Substitutions in a minibinder against a Rhizobium protein

The target is the twin-arginine translocation signal domain-containing protein from Rhizobium.

Target sequence: MERRTFLKGAVIAGATPAAAWAPPRSHGLTTLFSDYEHAIELHNDAWEAVGDLADSEAMRAAPSVRIQVGRRIIGKDEAGNDVFQPIYAYGQEEIEEYERTTHGVKMLFAKHEDGKARVDGWFTRSVSEKVGRLNAVKAEAQRVENACGYTAAVEKAKGASTRVRDIEQAILDFVPRTLEDAARKARWIVAELQGNRALMLDRDDIALVALAAIGRAIG

Starting binder: MYVTVELTREQKREILDDPRGAAESLPRVDPSLIPVRDDPEAFRRFKRAVFRAASRGSFRIRFEVAA

This is the structural model for those sequences.
């Protein structure tokens, strides 16, 4: 049994502040759909701007964030000399993986506990030194990104993406008061999931449960 | 030779949340992209294609890979 007393409504209109009743969190469904389309456009524009800066002359001059950790033989030249190809690492995990191979070989030939401890020490220092070199390259690339406005563009684009997700959540939270609005919400959810544009939605299982309940209530 | 990459919903979300980090991790998910990662010019073109696909609702990327 639900009861709303007129006294709360009258008190709000006459003496009670509007905040004493919970204002609606959202706009109407048509407004939410309109806001969503606008937010998507801004999101698309912002990420295009990020891509444009990523292709800029300044960014092309930035170092690739990687270090050479070794080299491999890929053949021989006409004189019989070995031809080498560099081996790169793009992160600490790849540095450790490369060094682990050498660590394993060195450990096989370590005959005493002192030798094994020395091999472990070498591994730690070698990884640390290479991570330091990678971080130096990363710092230079970051300096370029900051100077040319790439960093700021990414932050703006992430904000635009967050706005899209906020509106998607508001649409999912919208409680339709008519069968027409329930159908409109259900159609939007299905269309966005089928179109994969709704990758901004982070709650597929919840959305699908809500959609199924709405759709089955109609049938 | 072309590589066709279809982005999963999770990959699209990760790219849009952290495009720098997600773009670097994608070749590790598909080893055929290692030659693309190691060529800085090809990698820039790949990242651009990924951003455009993700931001435009396109989830299929056809990308030419050097032999």
């Amino acid at each position: 049994m639900e009861r709303r007393t007129f006294l709360k409504g009258a008190v709000i209109a006459g003496a009670t502040p509007a905040a004493a009743w919970a204002p609606p969190r959202s706009h109407g469904l048509t407004t939410l759909f309109s806001d969503y389309e606008h937010a998507i456009e801004l999101h698309n524009d912002a990420w295009e701007a990020v891509g444009d800066l990523a292709d800029s002359e300044a960014m092309r001059a930035a170092p690739s964030v990687r270090i050479q950790v070794g080299r491999r033989i890929i053949g021989k030249d006409e004189a019989g000399n070995d031809v080498f190809q560099p081996i790169y690492a793009y992160g600490q995990e790849e540095i450790e993986e490369y060094e682990r191979t050498t660590h394993g070989v060195k450990m096989l030939f370590a005959k005493h506990e002192d030798g094994k401890a020395r091999v472990d020490g070498w591994f730690t220092r070698s990884v640390s030194e290479k991570v330091g070199r990678l971080n130096a390259v990363k710092a230079e690339a970051q300096r370029v990104e900051n100077a040319c406005g790439y960093t700021a563009a990414v932050e703006k684009a992430k904000g635009a993406s967050t706005r899209v997700r906020d509106i998607e959540q508001a649409i999912l939270d919208f409680v339709p008061r008519t069968l027409e609005d329930a159908a409109r919400k259900a159609r939007w959810i299905v269309a966005e999931l089928q179109g994969n544009r709704a990758l901004m939605l982070d709650r597929d299982d919840i959305a699908l449960v809500a959609l199924a309940a709405i759709g089955r209530a109609i049938g | 030779m072309y590589v066709t990459v279809e982005l999963t919903r999770e990959q699209k979300r990760e790219i849009l949340d952290d495009p720098r980090g997600a773009a670097e991790s994608l070749p590790r998910v598909d080893p055929s992209l290692i030659p693309v990662r190691d060529d800085p010019e090809a990698f820039r073109r790949f990242k651009r294609a990924v951003f455009r696909a993700a931001s435009r609702g396109s989830f299929r990327i056809r990308f030419e890979v050097a032999a």

All structures and changes in binding described here are computed predictions, not laboratory measurements.

1. Asp17→Pro with Phe59→Ile is predicted to weaken the interface greatly. In the starting binder, our first baseline, Asp17 of helix 1 pairs with target Arg165, and Phe59 of strand 2 rests against target Asn196 and Leu199. The mutant has no reliable placement. Proline may disturb the helix, or isoleucine may fit less well than the ring.

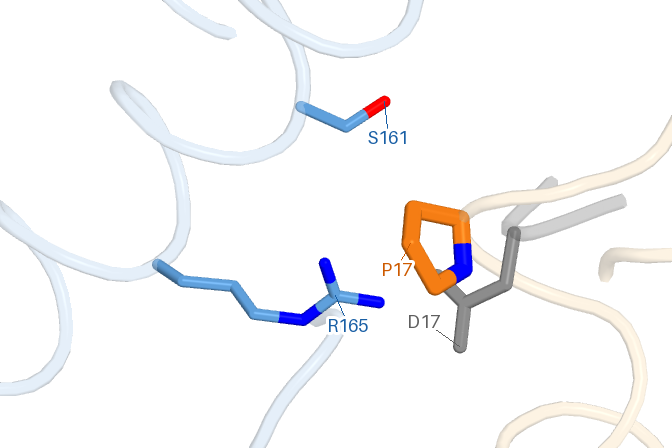
Asp17→Pro near target Ser161 and Arg165, with the old side chain gray, the new one orange and target residues blue. Dashes in these pictures mark polar contacts in a single prediction; some don't hold up in repeat predictions, and the text doesn't count them.

2. Arg28→Ala with Ser55→Gly likely favors complex formation, and this mutant becomes the baseline. Helix 2 gives up Arg28's salt bridges to target Glu93 and Glu94. Loop residue 55, previously hydrogen-bonded to target Asn44, now only grazes it, while the binder's Gly57 backbone gains a bond to target Asn196. Glycine may let the loop settle differently, though neither substitution is isolated.

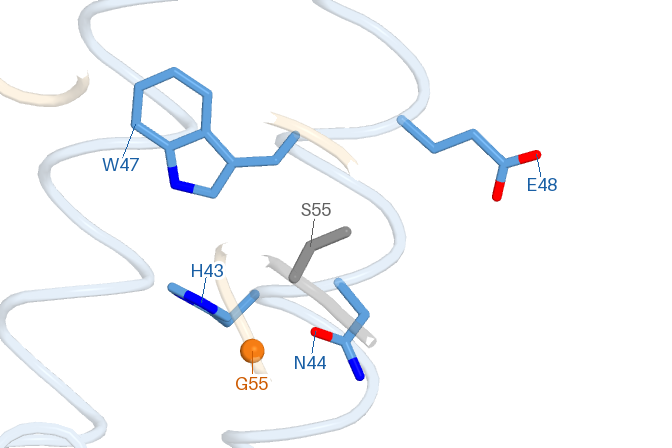
Ser55→Gly beside target His43, Asn44, Trp47 and Glu48.

3. The Arg44→Ile form is expected to grip the target less tightly. Arg44 of helix 4 lies against target Arg60 despite their like charges. Isoleucine removes that repulsion and touches both Arg60 and Asp55 of the target, so the contacts do not explain the loss.

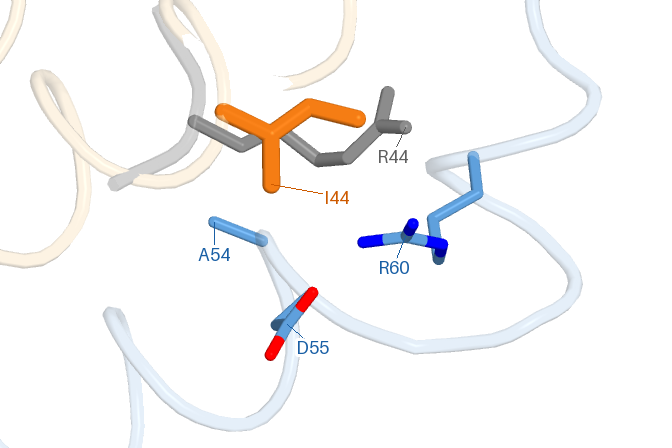
Arg44→Ile with target Ala54, Asp55 and Arg60.

4. Ala23→Asp, Glu24→Asp and Arg37→Phe together sharply weaken the modelled interface. All three original residues meet target Tyr90, Glu24 only lightly, and Arg37 of helix 3 also pairs with target Glu94. No dependable pose remains. Losing that salt bridge or pressing a carboxylate against the tyrosine ring could each be costly.

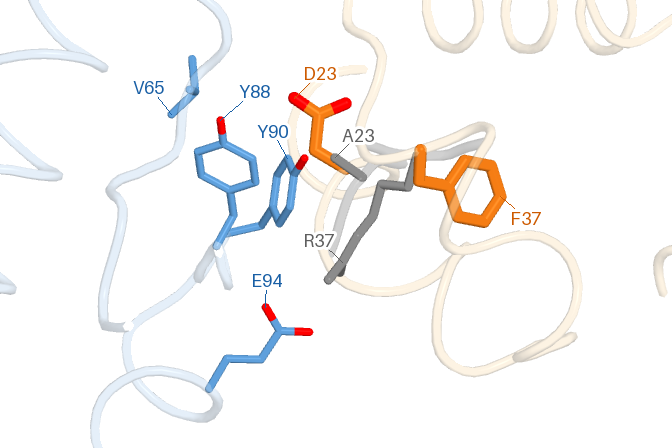
Arg37→Phe and Ala23→Asp, overlaid on the baseline pose, with target Val65, Tyr88, Tyr90 and Glu94.

5. Gly55→Gln with Gly57→His likely disfavors complex formation strongly. In the baseline, Gly55 brushes target His43, Asn44 and Arg197, and the Gly57 backbone bonds to target Asn196. The mutant cannot be placed with confidence, perhaps because this loop lacks room for large side chains or needs glycine's backbone freedom.

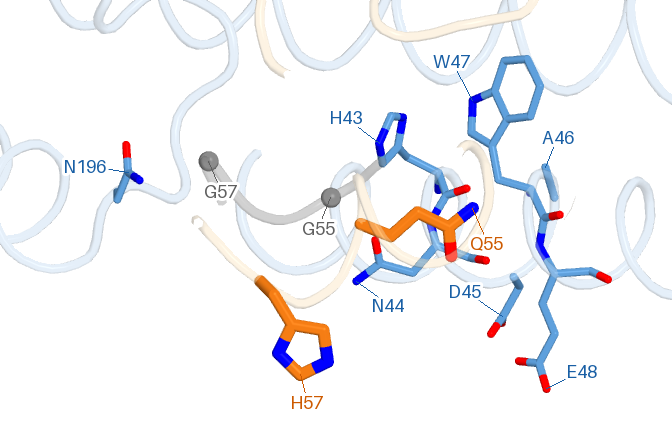
Gly55→Gln and Gly57→His, overlaid on the baseline pose, with target His43 through Glu48 and Asn196.

6. The Phe51→Val form is predicted to hold the target far less tightly. From helix 4, the phenyl ring covers target Trp47, Val50 and Gly51, whereas valine reaches only Trp47. Binder Gly57 also loses its bond to target Asn196, although Asp17 regains its salt bridge. This nonpolar patch appears to need a large hydrophobic partner.

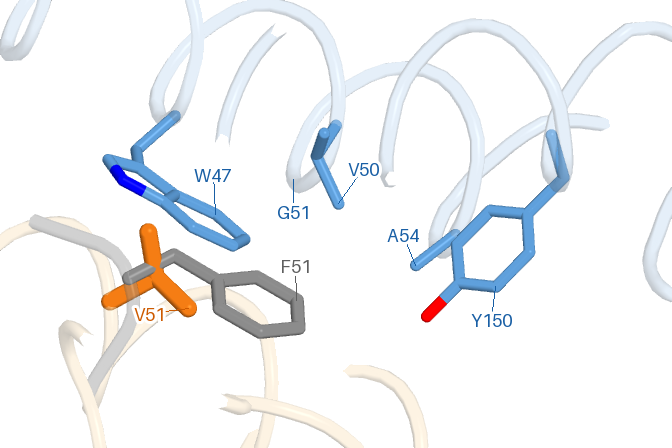
Phe51→Val among target Trp47, Val50, Gly51, Ala54 and Tyr150.

7. Ile61→Gly strengthens the computed interface and joins the baseline. Neither residue makes a lasting target contact from strand 2, so the effect is presumably indirect. Binder Arg9 gains a bond to the backbone of target Ala198, Asp17 pairs with target Arg165, and binder Ala54 meets target His43, while a Gly57 bond to target Asn196 is lost.

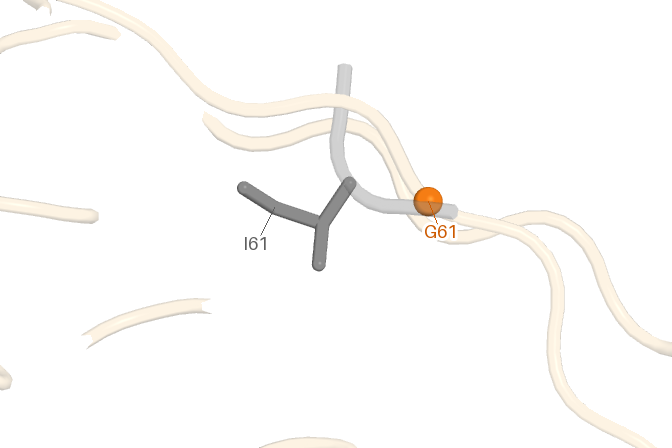
Ile61→Gly, with no target residue close enough to draw.

8. Arg9→Ala with Arg44→Leu likely makes complex formation much less favorable. Arg9 of helix 1 donates hydrogen bonds to the target backbone at Ala198 and Leu201, and Arg44 leans on target Asp55 and Arg60. No convincing pose survives. Alanine cannot supply those bonds, but a hydrophobic residue at 44 has already proved costly, so both may contribute.

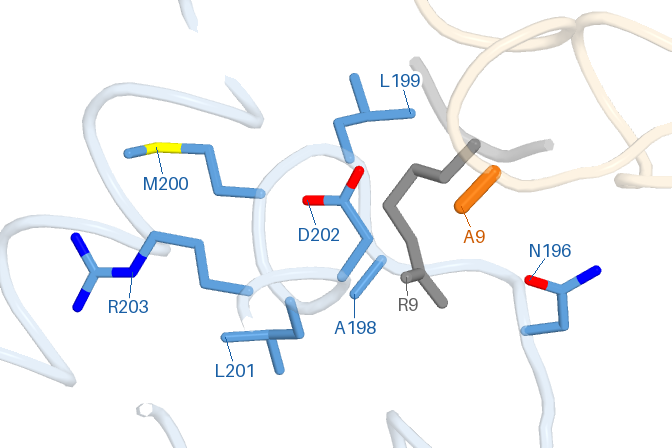
Arg9→Ala near target Asn196 and Ala198 through Arg203.

9. With Arg9→Glu, Asp17→Ser and Ala23→Lys, the binder's predicted grip is far looser. The original residues engage the target's Ala198 and Leu201 backbone, Arg165 and Tyr90, respectively, and the mutant's placement is uncertain. Any of the three could matter: glutamate suits backbone carbonyls poorly, serine cannot form a salt bridge, and lysine may crowd the ring.

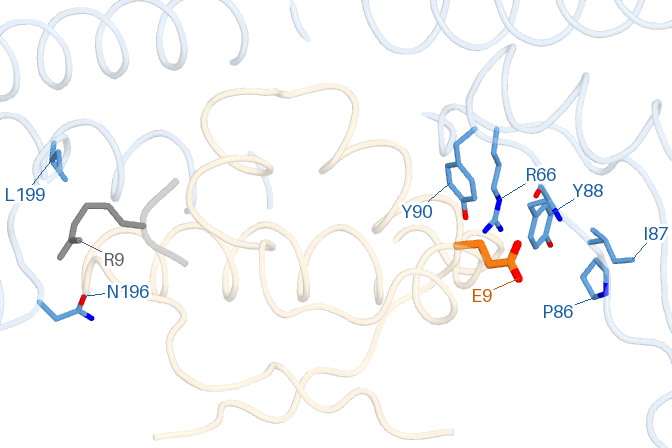
Arg9→Glu, overlaid on the baseline pose, with target residues including Tyr88, Tyr90, Asn196 and Leu199.

10. Arg37→Ala, Arg48→Leu and Gly57→Asp severely weaken the predicted interface. The binder adopts a different pose, in which residues 37 and 57 no longer hold target Tyr90, Glu94 or Asn196. On helix 4, Arg48's salt bridges to target Asp52 and Asp55 give way to leucine against target Glu48. Lowering the positive charge probably suits this acidic surface poorly.

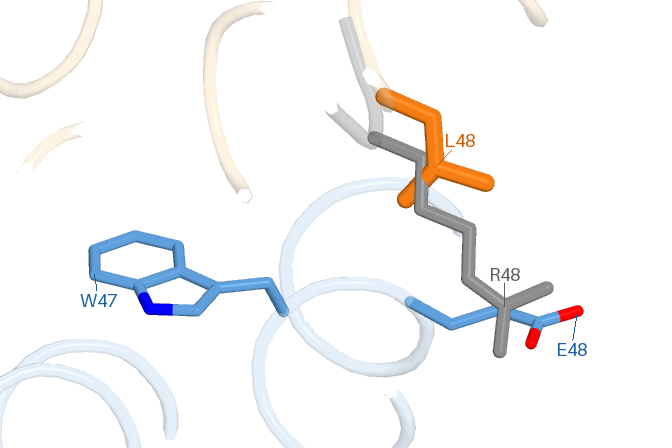
Arg48→Leu with target Trp47 and Glu48, the baseline binder overlaid on the mutant's pose.

11. Asp38→Trp, Arg52→Asn and Ser58→Thr likely disfavor the complex by a wide margin. Asp38 of helix 3 hydrogen-bonds to target Arg66 and Tyr90, Arg52 of helix 4 pairs with target Glu48, and loop residue Ser58 bonds to target Asn196. The mutant finds no clear pose, possibly through tryptophan's bulk or the lost charge pair.

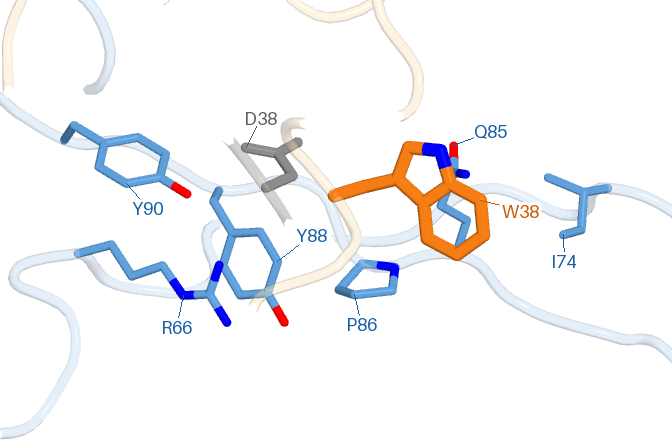
Asp38→Trp, overlaid on the baseline pose, with target residues including Arg66, Tyr88 and Tyr90.

12. The Ser58→Thr form is expected to grip about as tightly as the baseline, which stays unchanged. Threonine retains a hydroxyl and keeps the backbone and side-chain bonds to target Asn196. That points to Asp38→Trp, Arg52→Asn or both as the previous mutant's problem.

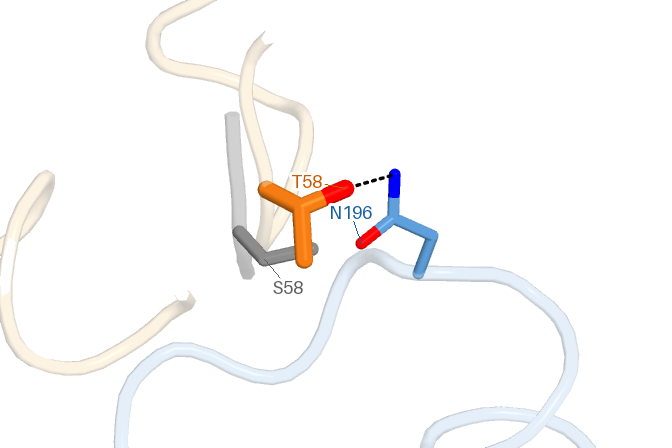
Ser58→Thr beside target Asn196.

13. Arg37→Gly with Arg52→Tyr greatly weakens the modelled interface. The arginines pair with target Glu94 and Glu48, respectively, and no trustworthy pose emerges for the mutant. Neither replacement carries a charge, and glycine may also loosen helix 3 and forfeit the packing against target Tyr90.

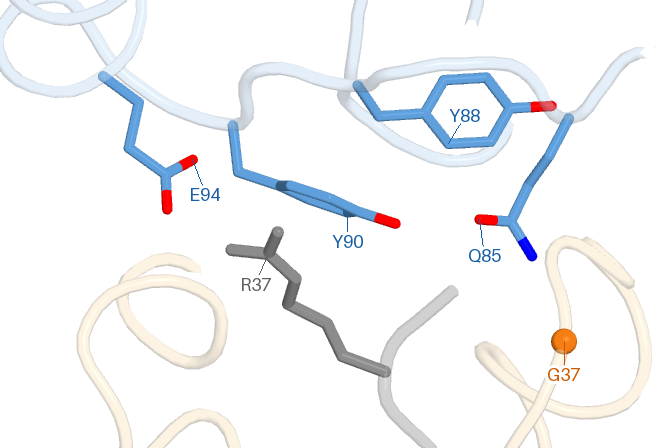
Arg37→Gly, overlaid on the baseline pose, with target Gln85, Tyr88, Tyr90 and Glu94.

14. Arg13→Tyr with Arg48→Leu likely disfavors complex formation. On helix 1, tyrosine lies against target Leu199, where arginine bonded to the backbone. Leu48 touches target Gly51, Ala54 and Asp55 but cannot keep the salt bridges. Binder Arg44 now pairs with target Asp55, while Ser58 releases target Asn196. The new contacts apparently do not repay the polar ones lost.

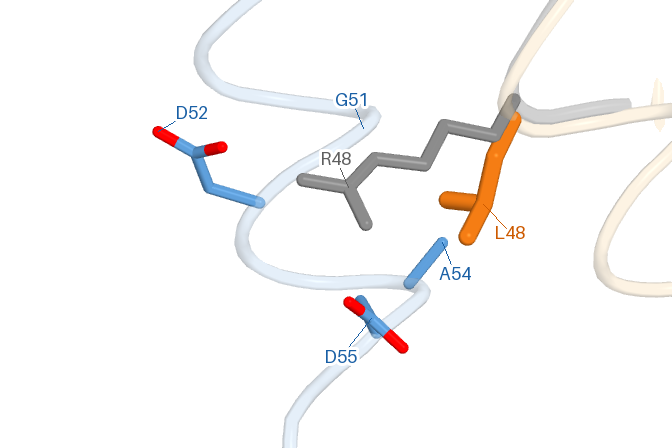
Arg48→Leu with target Gly51, Asp52, Ala54 and Asp55.

15. The form carrying Arg13→Leu, Ala54→Met and Arg56→Tyr has about the same predicted grip and is not carried forward. Leu13 touches target Asp202, and Met54 keeps contact with target His43 and Trp47. Where Arg56 only skimmed the surface, Tyr56 nestles among target Ile40, His43, Val164, Arg197 and Ala198 and bonds to target Glu168. Binder Arg9 and Asp17 lose polar contacts, however, so losses on helix 1 may cancel the loop's gains.

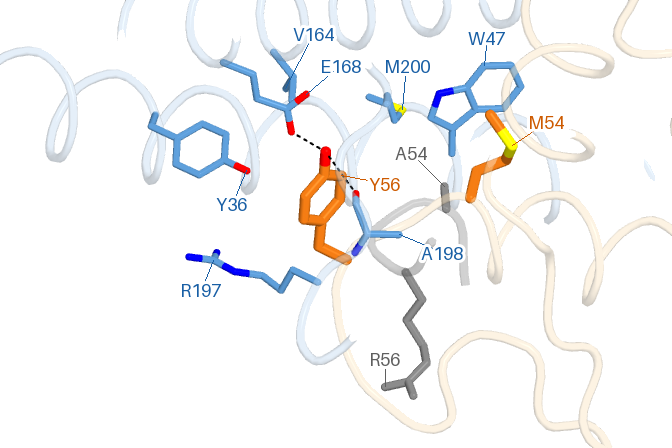
Arg56→Tyr and Ala54→Met with target residues including Trp47, Val164, Glu168, Arg197 and Ala198.

16. Arg13→Lys with Arg37→Pro is computed to weaken the interface drastically. Arg13 bonds to the backbone of target Leu199 and Arg37 to target Tyr90 and Glu94, but the mutant has no credible placement. Lysine keeps the charge, so proline, which removes a salt bridge and may distort helix 3, is the likelier though unproven cause.

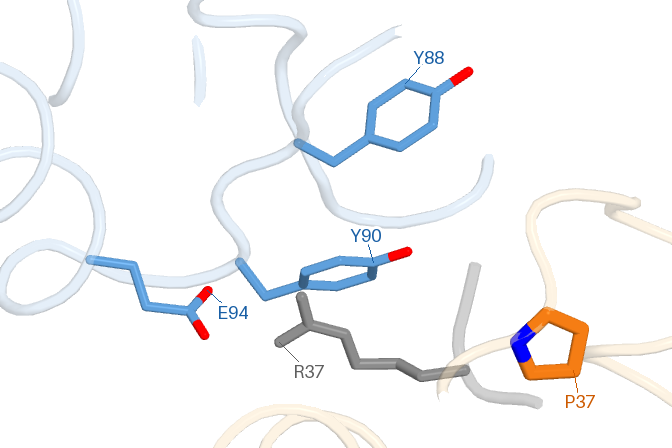
Arg37→Pro, overlaid on the baseline pose, with target Tyr88, Tyr90 and Glu94.

17. Ala28→Arg, Ala53→Ser and Ser58→Thr together likely favor complex formation, and all are kept. Binder positions 28 and 53 have no persistent target contact before or after. Thr58 keeps its bonds to target Asn196 and adds packing there, and binder Arg9 gains a bond to the same asparagine. Since Ser58→Thr alone is neutral, the gain seems to require at least one of the other substitutions.

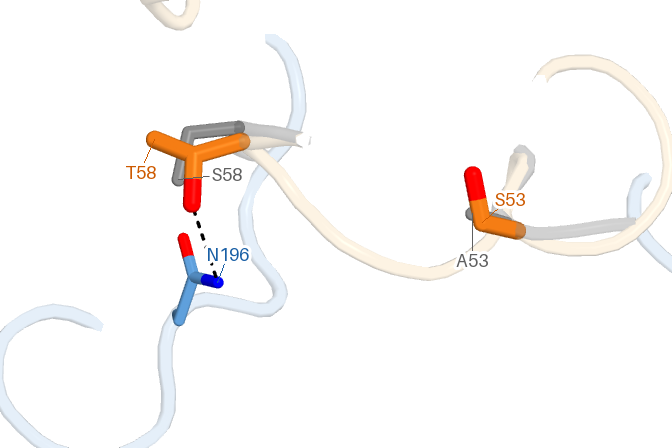
Ser58→Thr and Ala53→Ser with target Asn196.

This last mutant is the best design, with a confidently modelled interface and far better predicted binding than the start. Arg28 is restored, so the net substitutions are Ala53→Ser, Ser55→Gly, Ser58→Thr and Ile61→Gly.

Final binder: MYVTVELTREQKREILDDPRGAAESLPRVDPSLIPVRDDPEAFRRFKRAVFRSAGRGTFRGRFEVAA

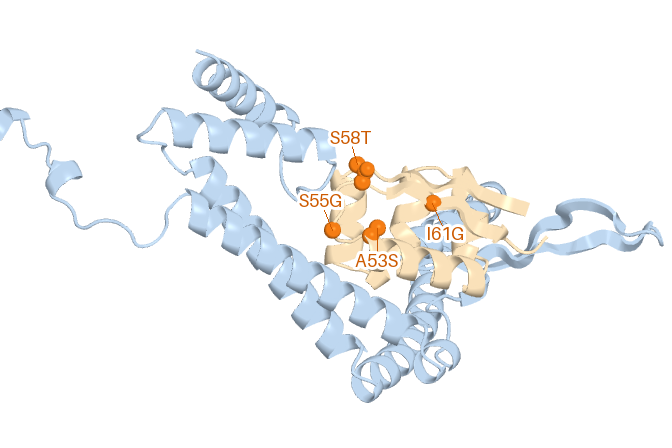
The final complex, with the target pale blue, the binder pale orange and side chains that differ from the start as orange spheres.

Against this target, the predictions favor a large hydrophobic side chain at binder position 51, where phenylalanine covers target Trp47, Val50 and Gly51, and arginine over isoleucine at 44. Both preferences rest on single substitutions. Combined mutants suggest keeping Arg37 against target Tyr90 and Glu94, Arg48 opposite target Asp52 and Asp55, and Arg9 as a donor to the target backbone at Ala198. They also support a small Ala23 and a hydrogen-bonding Asp38 around target Tyr90.

In the binder's loop, the favored residues are glycine at 55 and 57 and serine or threonine at 58, bonding to target Asn44 and Asn196. Bulk is tolerated at 54 and 56, and away from the interface glycine outperforms isoleucine at 61. The predictions argue against shrinking Phe51 and, less directly, against proline at 17 or 37, enlarging both loop glycines, and removing the arginines that steadily pair with the target's acidic residues.